# A minibinder on the sheet and tail of a cyanobacterial metal-binding protein

The surface covered by this 63-residue minibinder had three parts: a largely nonpolar sheet of strands with a polar rim, a short loop presenting methionine and alanine, and a proline-rich tail. The target was a metal-binding protein from Cyanobacteriota. All structures and outcomes described here were computed, and none was confirmed by experiment.

Target sequence: MTQTTLFVCSLCRFSKDEASRDGISGGQHLINQLHQFLTDSGLQDVVRLEPLRCMAGCSHPCNVSLAAPGKLTFVLSQISPTEGAKAVSAFCQQYATSPDGKVPYSERPNSVREATAFVLPPLPTDAPTR

Starting binder: EDEAIRKFRRWLKRGNPDLSEEQIEKAVEAFRRFLRERGSPPDSRTIRFIAQIYEHQLKRYYS

A model of the two together, with the target as the first chain:
Amino acid sequence: MTQTTLFVCSLCRFSKDEASRDGISGGQHLINQLHQFLTDSGLQDVVRLEPLRCMAGCSHPCNVSLAAPGKLTFVLSQISPTEGAKAVSAFCQQYATSPDGKVPYSERPNSVREATAFVLPPLPTDAPTR
Amino acid sequence: EDEAIRKFRRWLKRGNPDLSEEQIEKAVEAFRRFLRERGSPPDSRTIRFIAQIYEHQLKRYYS
């Protein structure tokens, strides 16, 4: 059951002055780190990691969004490609266990709180399950 | 608010021209709720960003 998806921009830079290291973008580095942390936490079957080639927020690297059917969407900006994966992975676990995606502000990792650009309402469903 | 909805719809269609009207209206409904909770429309760049966020979800979950 992999309904939770973590969308990560693969084209984000490491910083304004550094697009890549050893041929790997900041976004791809973050994806690699997230994959490792999710696997190490046993979340590889709970959270789908989905790389994206374009998110309009790439002027504020790195960008991630976290979504699932019927849940709030979290949009995170300025996630550190070298330091941010642990906190994002921890937040994924909190989000996945929340039925509506709400995670109390005080319980969110500090770097996730600081990186939250906005929280979006869920896409509506046509037919609620009884 | 109406102008923000028009911009959102335009960006959504531009990002994925194959979206059905049903998919588009689901996203518009969610964005309208966002505007209500926010109390004022965001700038055009933010509207574009939000449209892309919902477009990816529509593709992943509702196509």
């Amino acid at each position: 059951m992999t309904q939770t998806t973590l969308f990560v921009c693969s084209l984000c830079r490491f910083s304004k002055d550094e697009a890549s290291r050893d041929g790997i973008s900041g976004g791809q580095h973050l994806i690699n780190q997230l994959h490792q942390f999710l696997t190490d936490s046993g979340l590889q079957d709970v959270v789908r990691l989905e790389p994206l080639r374009c998110m309009a927020g790439c002027s504020h690297p790195c960008n991630v969004s976290l979504a699932a059917p019927g849940k709030l969407t979290f949009v995170l900006s300025q996630i550190s490609p070298t330091e941010g994966a642990k906190a994002v992975s921890a937040f994924c676990q909190q989000y996945a266990t929340s039925p509506d995606g709400k995670v109390p502000y005080s319980e969110r990792p500090n770097s996730v709180r600081e990186a939250t650009a906005f929280v979006l309402p869920p896409l509506p469903t046509d037919a609620p399950t009884r | 608010e109406d102008e923000a909805i028009r911009k959102f719809r335009r960006w959504l269609k531009r990002g994925n021209p194959d979206l059905s009207e049903e998919q588009i209206e689901k996203a518009v409904e969610a964005f309208r709720r966002f505007l209500r909770e926010r109390g004022s429309p965001p700038d055009s760049r933010t509207i574009r960003f939000i449209a892309q966020i919902y477009e990816h979800q529509l593709k992943r979950y509702y196509s």

Binder helix 3 lay across the strands, with F49, I50, I53 and Y54 covering target V75, F118 and L120. Helix 2 met the target's tail from P121 to P124. Each candidate was made from the best design so far, called the parent, and its replacements were carried forward only if it improved on that parent.

## The middle of the sheet

For the candidate carrying A27I and I53G, predicted affinity fell far below the parent's. In helix 2, A27 had only grazed target L123, whereas isoleucine pressed against L123 and P124. In helix 3, glycine gave up I53's contacts with target V75 and L120. Glycine can leave a cavity and destabilize a helix, but crowding at the tail could also have contributed.

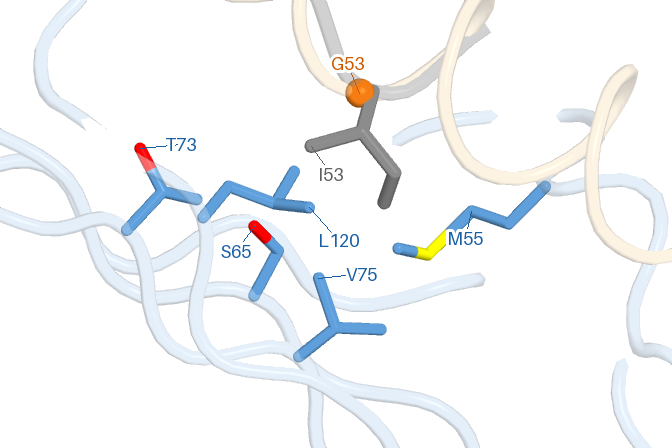
Binder replacement I53G, with the old side chain in gray, the new in orange, and target M55, S65, T73, V75 and L120 in blue. The close-ups each come from a single predicted structure, whose polar contacts are dashed; some don't hold up in repeat predictions, and the text doesn't count them.

Set against the parent, the T46D candidate was predicted to bind tighter. Threonine, early in helix 3, had scarcely reached target F118; aspartate rested against it, and binder F34 took over from F49 as another partner of that ring. No salt bridge appeared, so a subtle reseating of the helix may explain the gain. T46D was carried forward.

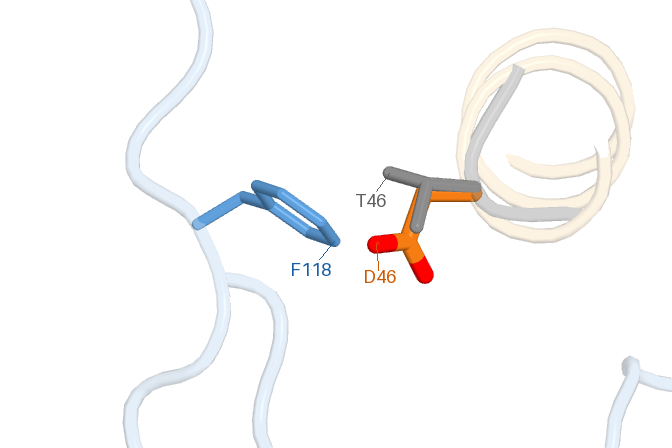
Binder replacement T46D beside target F118.

With I53V in place, modelled binding was about the same as the parent's. Valine, one carbon smaller, lost touch with target S65 but still covered V75 and L120, which apparently sufficed for this nonpolar patch.

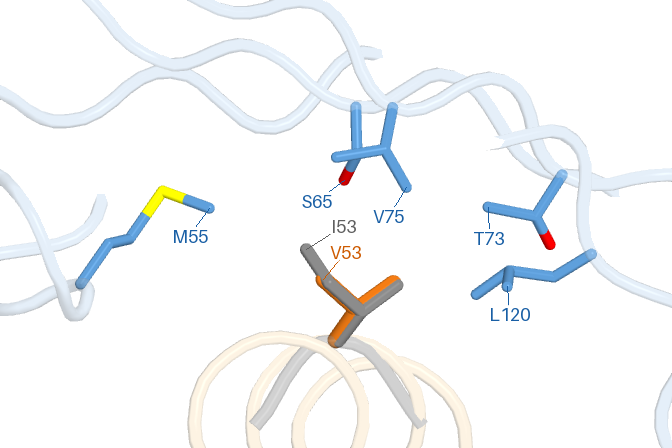
Binder replacement I53V with target M55, S65, T73, V75 and L120.

## The tail and the polar rim

Introduced together, K26R and Q57V loosened predicted binding. In helix 2, arginine exchanged lysine's salt bridge with target D126 for hydrogen bonds to the backbone of P124 and T125. In helix 3, Q57 had touched target A67 and hydrogen-bonded to T73; valine did neither and met L123 instead. Depriving T73 of a polar partner was a plausible cost, though the two replacements were not separated.

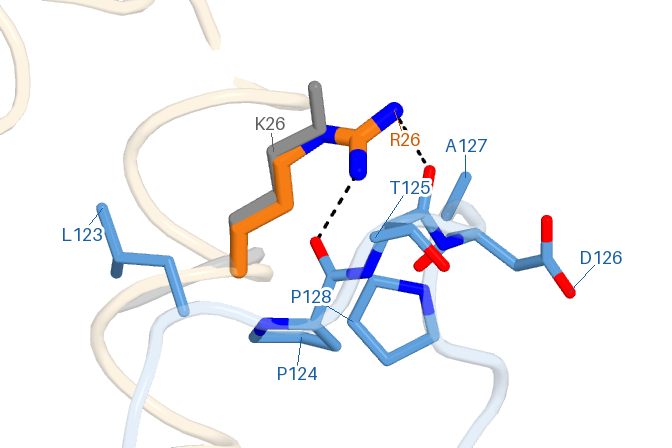
Binder replacement K26R along target residues L123 to P128.

Predicted binding stayed put with K26A. Alanine still touched target P124 but could not pair with D126. That salt bridge seemed to be worth little, as is common for ion pairs exposed to water.

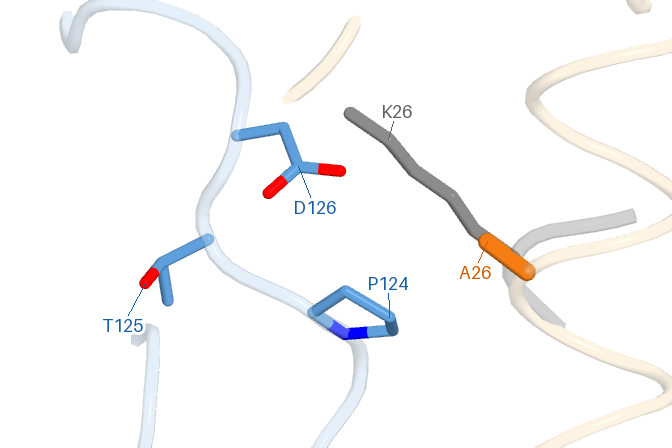
Binder replacement K26A with target P124, T125 and D126.

For the R60H candidate, computed affinity stayed level with the parent's. Near the end of helix 3, histidine kept the hydrogen bond to target T5 and the contacts with target F7 and R48, while losing M1 and T2. It also removed a positive charge close to target R48, which may have offset the shorter reach.

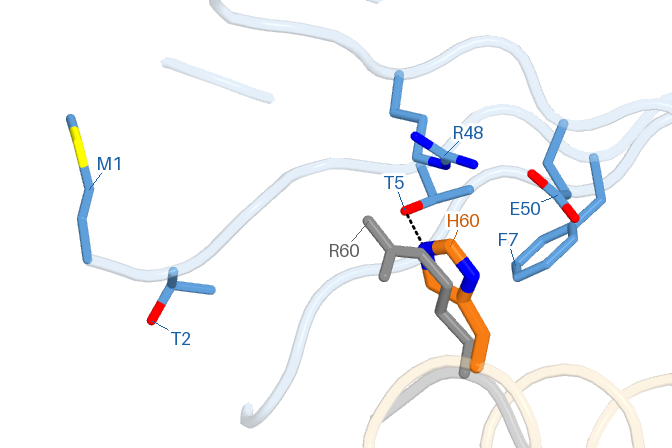
Binder replacement R60H with target M1, T2, T5, F7, R48 and E50.

Compared with the parent, the candidate combining F34H and Q57D was predicted to bind more weakly. Histidine in helix 2 retained target L120 and P121 but ceded F118 to binder F49. Aspartate kept the hydrogen bond to target T73 and lost A67. Both replacements put more polar groups near nonpolar surface, so either might have paid a price for shedding water.

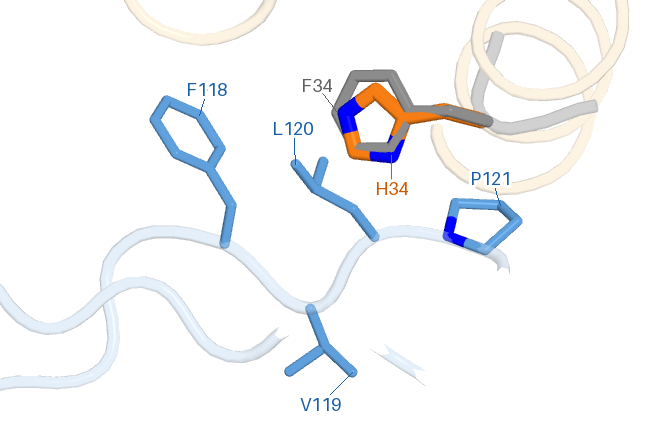
Binder replacement F34H with target F118, V119, L120 and P121.

With E1S and K26R in place, predicted binding was stronger than the parent's. Binder position 1 had no lasting target contact before or after. Arginine gave up the salt bridge with target D126, hydrogen-bonded to the backbone of P124 and D126, and reached P128. Its several hydrogen-bond donors suit a run of exposed carbonyls, making it the likelier contributor, although an indirect effect of E1S was not excluded. Both joined T46D in the parent.

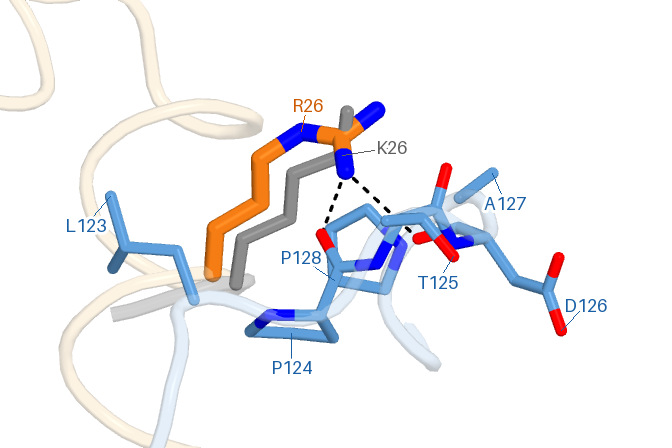
Binder replacement K26R beside target residues L123 to P128.

Built into this new parent, A30N and D46N greatly loosened modelled binding. A30 in helix 2 had sat against target L123. The larger asparagine added hydrogen bonds to the backbone of P121 and P122, yet binder R26 lost both its backbone bonds and E29 left target P124. N46 still touched target F118. Extra bulk at position 30 may have displaced the tail, though losing the charge at 46 could also have mattered.

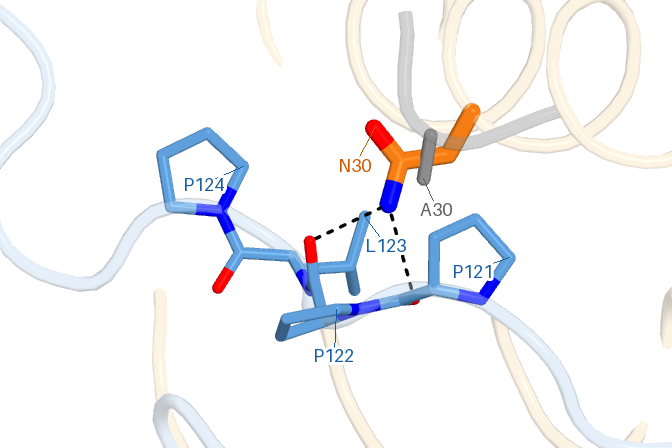
Binder replacement A30N with target P121, P122, L123 and P124.

## Helix 3 along the strands

Predicted binding held steady with I53T. Like valine, threonine lost target S65 and kept V75 and L120. A branched side chain covering those two residues appeared sufficient, even with a hydroxyl in place of a methyl group.

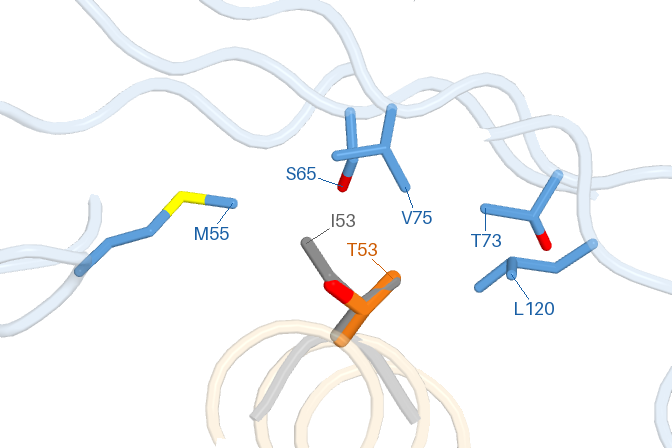
Binder replacement I53T with target M55, S65, T73, V75 and L120.

For the candidate with N16D and H56N, expected affinity remained level. Binder position 16 lay in a loop and made no persistent target contact in either form. In helix 3, asparagine rested on target F7 and L52 as histidine had, and binder Q52 gained a hydrogen bond to the backbone of target C54. A ring seemed unnecessary at position 56.

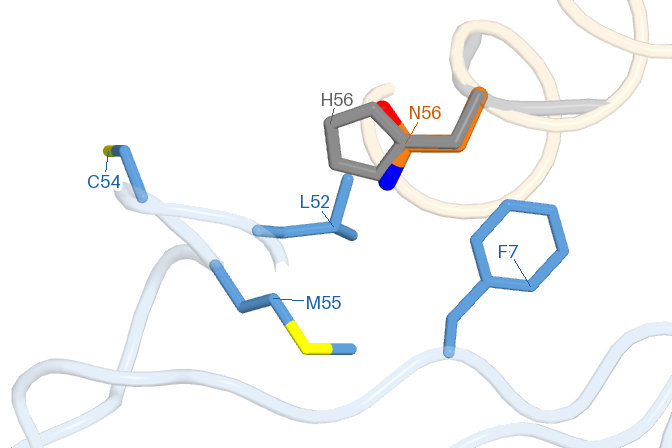
Binder replacement H56N with target F7, L52, C54 and M55.

The candidate pairing F34Y with I53T was predicted to bind about as well as the parent. Tyrosine kept target L120 and P121, while F118 passed to binder F49; threonine again covered target V75 and L120. Since I53T alone had been neutral, tyrosine appeared tolerable too, perhaps because it preserved the six-membered aromatic ring.

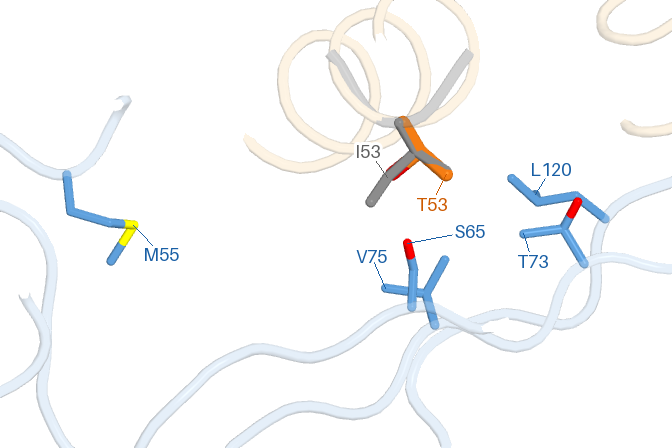
Binder replacement I53T among target M55, S65, T73, V75 and L120.

With E22R and H56N in place, computed binding was much like the parent's. Reversing the charge at position 22 in helix 2 removed a contact with target P128, and N56 again retained target F7 and L52. The peripheral contact made by E22 apparently added little.

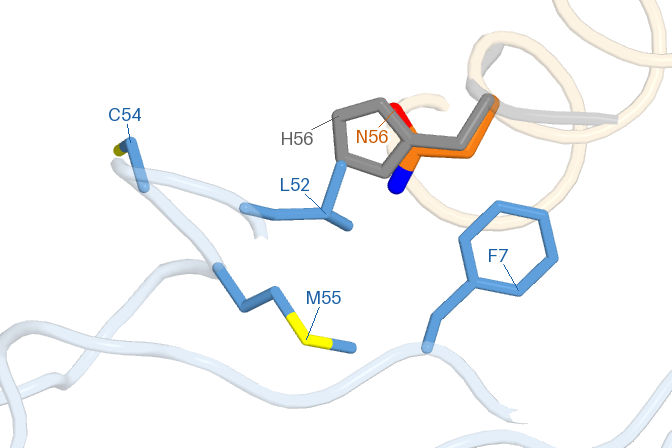
Binder replacement H56N beside target F7, L52, C54 and M55.

## Around the tail and the methionine loop

Engineered into the parent, E29Q preserved predicted binding. Glutamine in helix 2 stayed against target P124 and also reached P128. Proline rings offer no charge to pair with, which may be why an acid and an amide of similar size served equally.

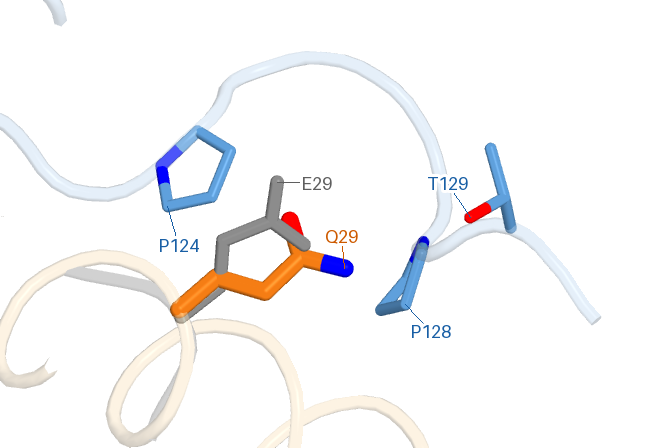
Binder replacement E29Q with target P124, P128 and T129.

Modelled binding went down with R26Y and F49T. Tyrosine lay against target P124, A127 and P128 but lacked arginine's two backbone hydrogen bonds. In helix 3, F49 had spanned target M55 and A56 in the loop and N63 and V75 in the sheet; threonine offered only a hydrogen bond to the backbone of A56. Either the lost bonds to the tail or the lost aromatic cover could account for the decline.

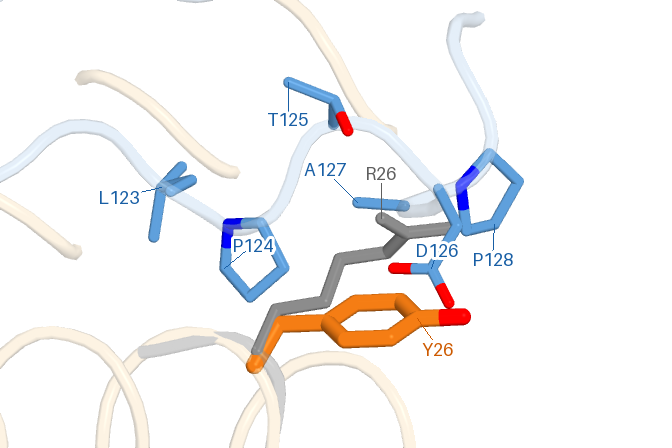
Binder replacement R26Y along target residues L123 to P128.

For the candidate with P42L and L58I, predicted affinity stayed level. Leucine at position 42, in the loop before helix 3, made a new contact with target F118. Within that helix, isoleucine only brushed target L123, where L58 had been seated. A gain and a loss may have cancelled, or both may have been minor.

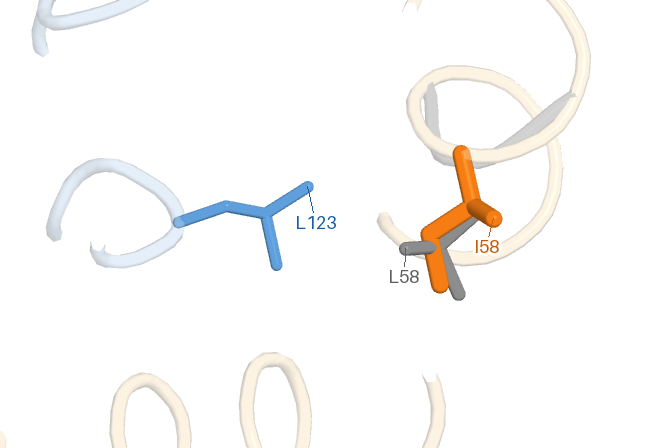
Binder replacement L58I beside target L123.

Against the parent, the candidate bearing A30Y and Q52I was predicted to bind far more weakly. Tyrosine kept target L123 and hydrogen-bonded to the backbone of P121, but binder R26 lost its backbone bonds and E29 left target P124, just as in the candidate containing A30N. In helix 3, isoleucine forfeited Q52's hydrogen bond to target A56 and its close fit against that loop. The recurring losses suggested crowding at position 30, possibly compounded by Q52I.

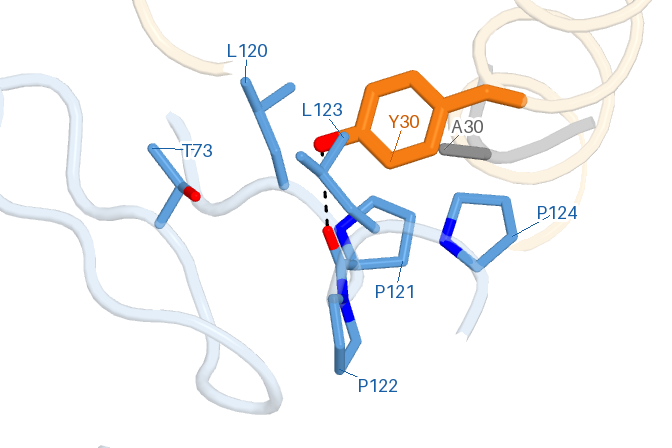
Binder replacement A30Y with target T73 and L120 to P124.

With A27Y in place, computed binding was far weaker than the parent's. Tyrosine pressed on target L123 and P124, where alanine had only skimmed L123. Once more, binder R26 lost both backbone bonds and E29 parted from target P124. This replacement came alone, giving the clearest reason to infer that bulk on this face of helix 2 pushed the tail out of position.

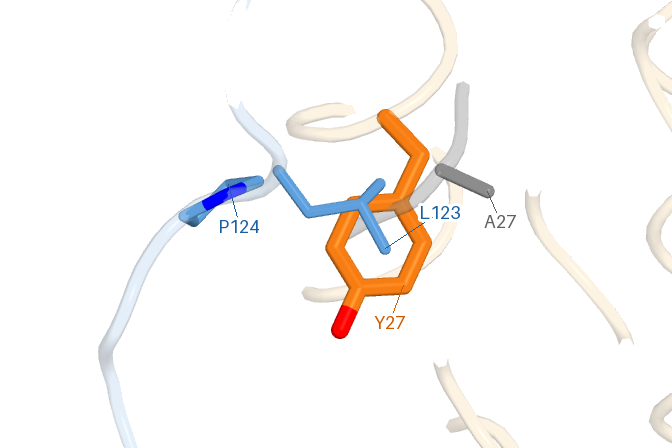
Binder replacement A27Y with target L123 and P124.

Introduced into the parent, Y62I loosened predicted binding. Tyrosine, just beyond helix 3, had leaned on target L123, whereas isoleucine found no stable contact. Binder R26 also lost its hydrogen bond to the backbone of target D126, and Y61 its bond to the backbone of target T5. The longer aromatic side chain probably helped enclose L123 and steady the surrounding contacts.

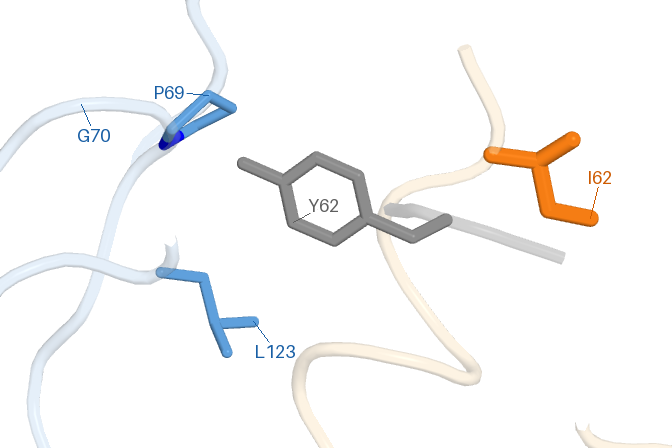
Binder replacement Y62I with target P69, G70 and L123.

## The assembled interface

The best design carried E1S, K26R and T46D. It was predicted to bind far better than the starting binder, and its interface was modelled with confidence.

Final binder: SDEAIRKFRRWLKRGNPDLSEEQIERAVEAFRRFLRERGSPPDSRDIRFIAQIYEHQLKRYYS

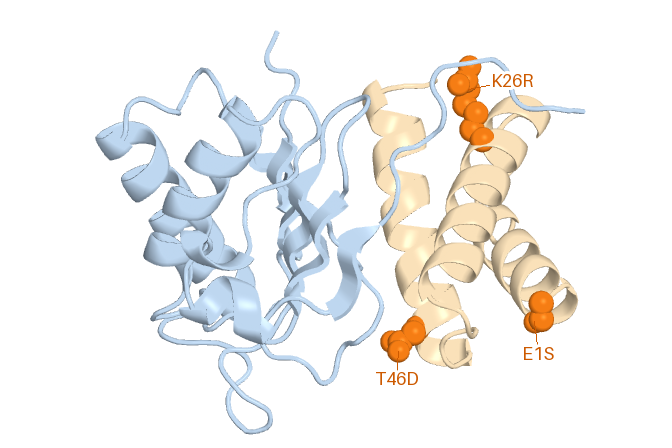
The whole final complex, with the target in pale blue, the binder in pale orange, and the side chains from E1S, K26R and T46D as orange spheres.

On the sheet, the predictions favored nonpolar cover for target V75, F118 and L120, supplied by binder F34, F49, I50, I53 and Y54. Position 53 accepted valine or threonine, position 34 accepted tyrosine, and position 46 did better with aspartate than threonine. Binder Q52, Q57 and Y61 bordered this patch with hydrogen bonds. I50, Y54 and Y61 were never varied, so their roles rested on modelled contacts alone.

Along the tail, the favored arrangement had arginine at binder position 26 to bond with the target backbone, small alanines at 27 and 30 to leave room, and tyrosine at 62 against target L123. Binder positions 22, 29, 42, 56, 58 and 60 tolerated the replacements tried.

The predictions argued most directly against bulk at binder position 27 and against exchanging the ring at 62 for isoleucine. Less certainly, because the replacements came in pairs, they disfavored larger residues at 30, histidine at 34, threonine at 49, glycine at 53, and loss of the glutamines at 52 and 57. Overall, they favored a binder that kept the sheet covered and held the tail by its backbone without crowding it.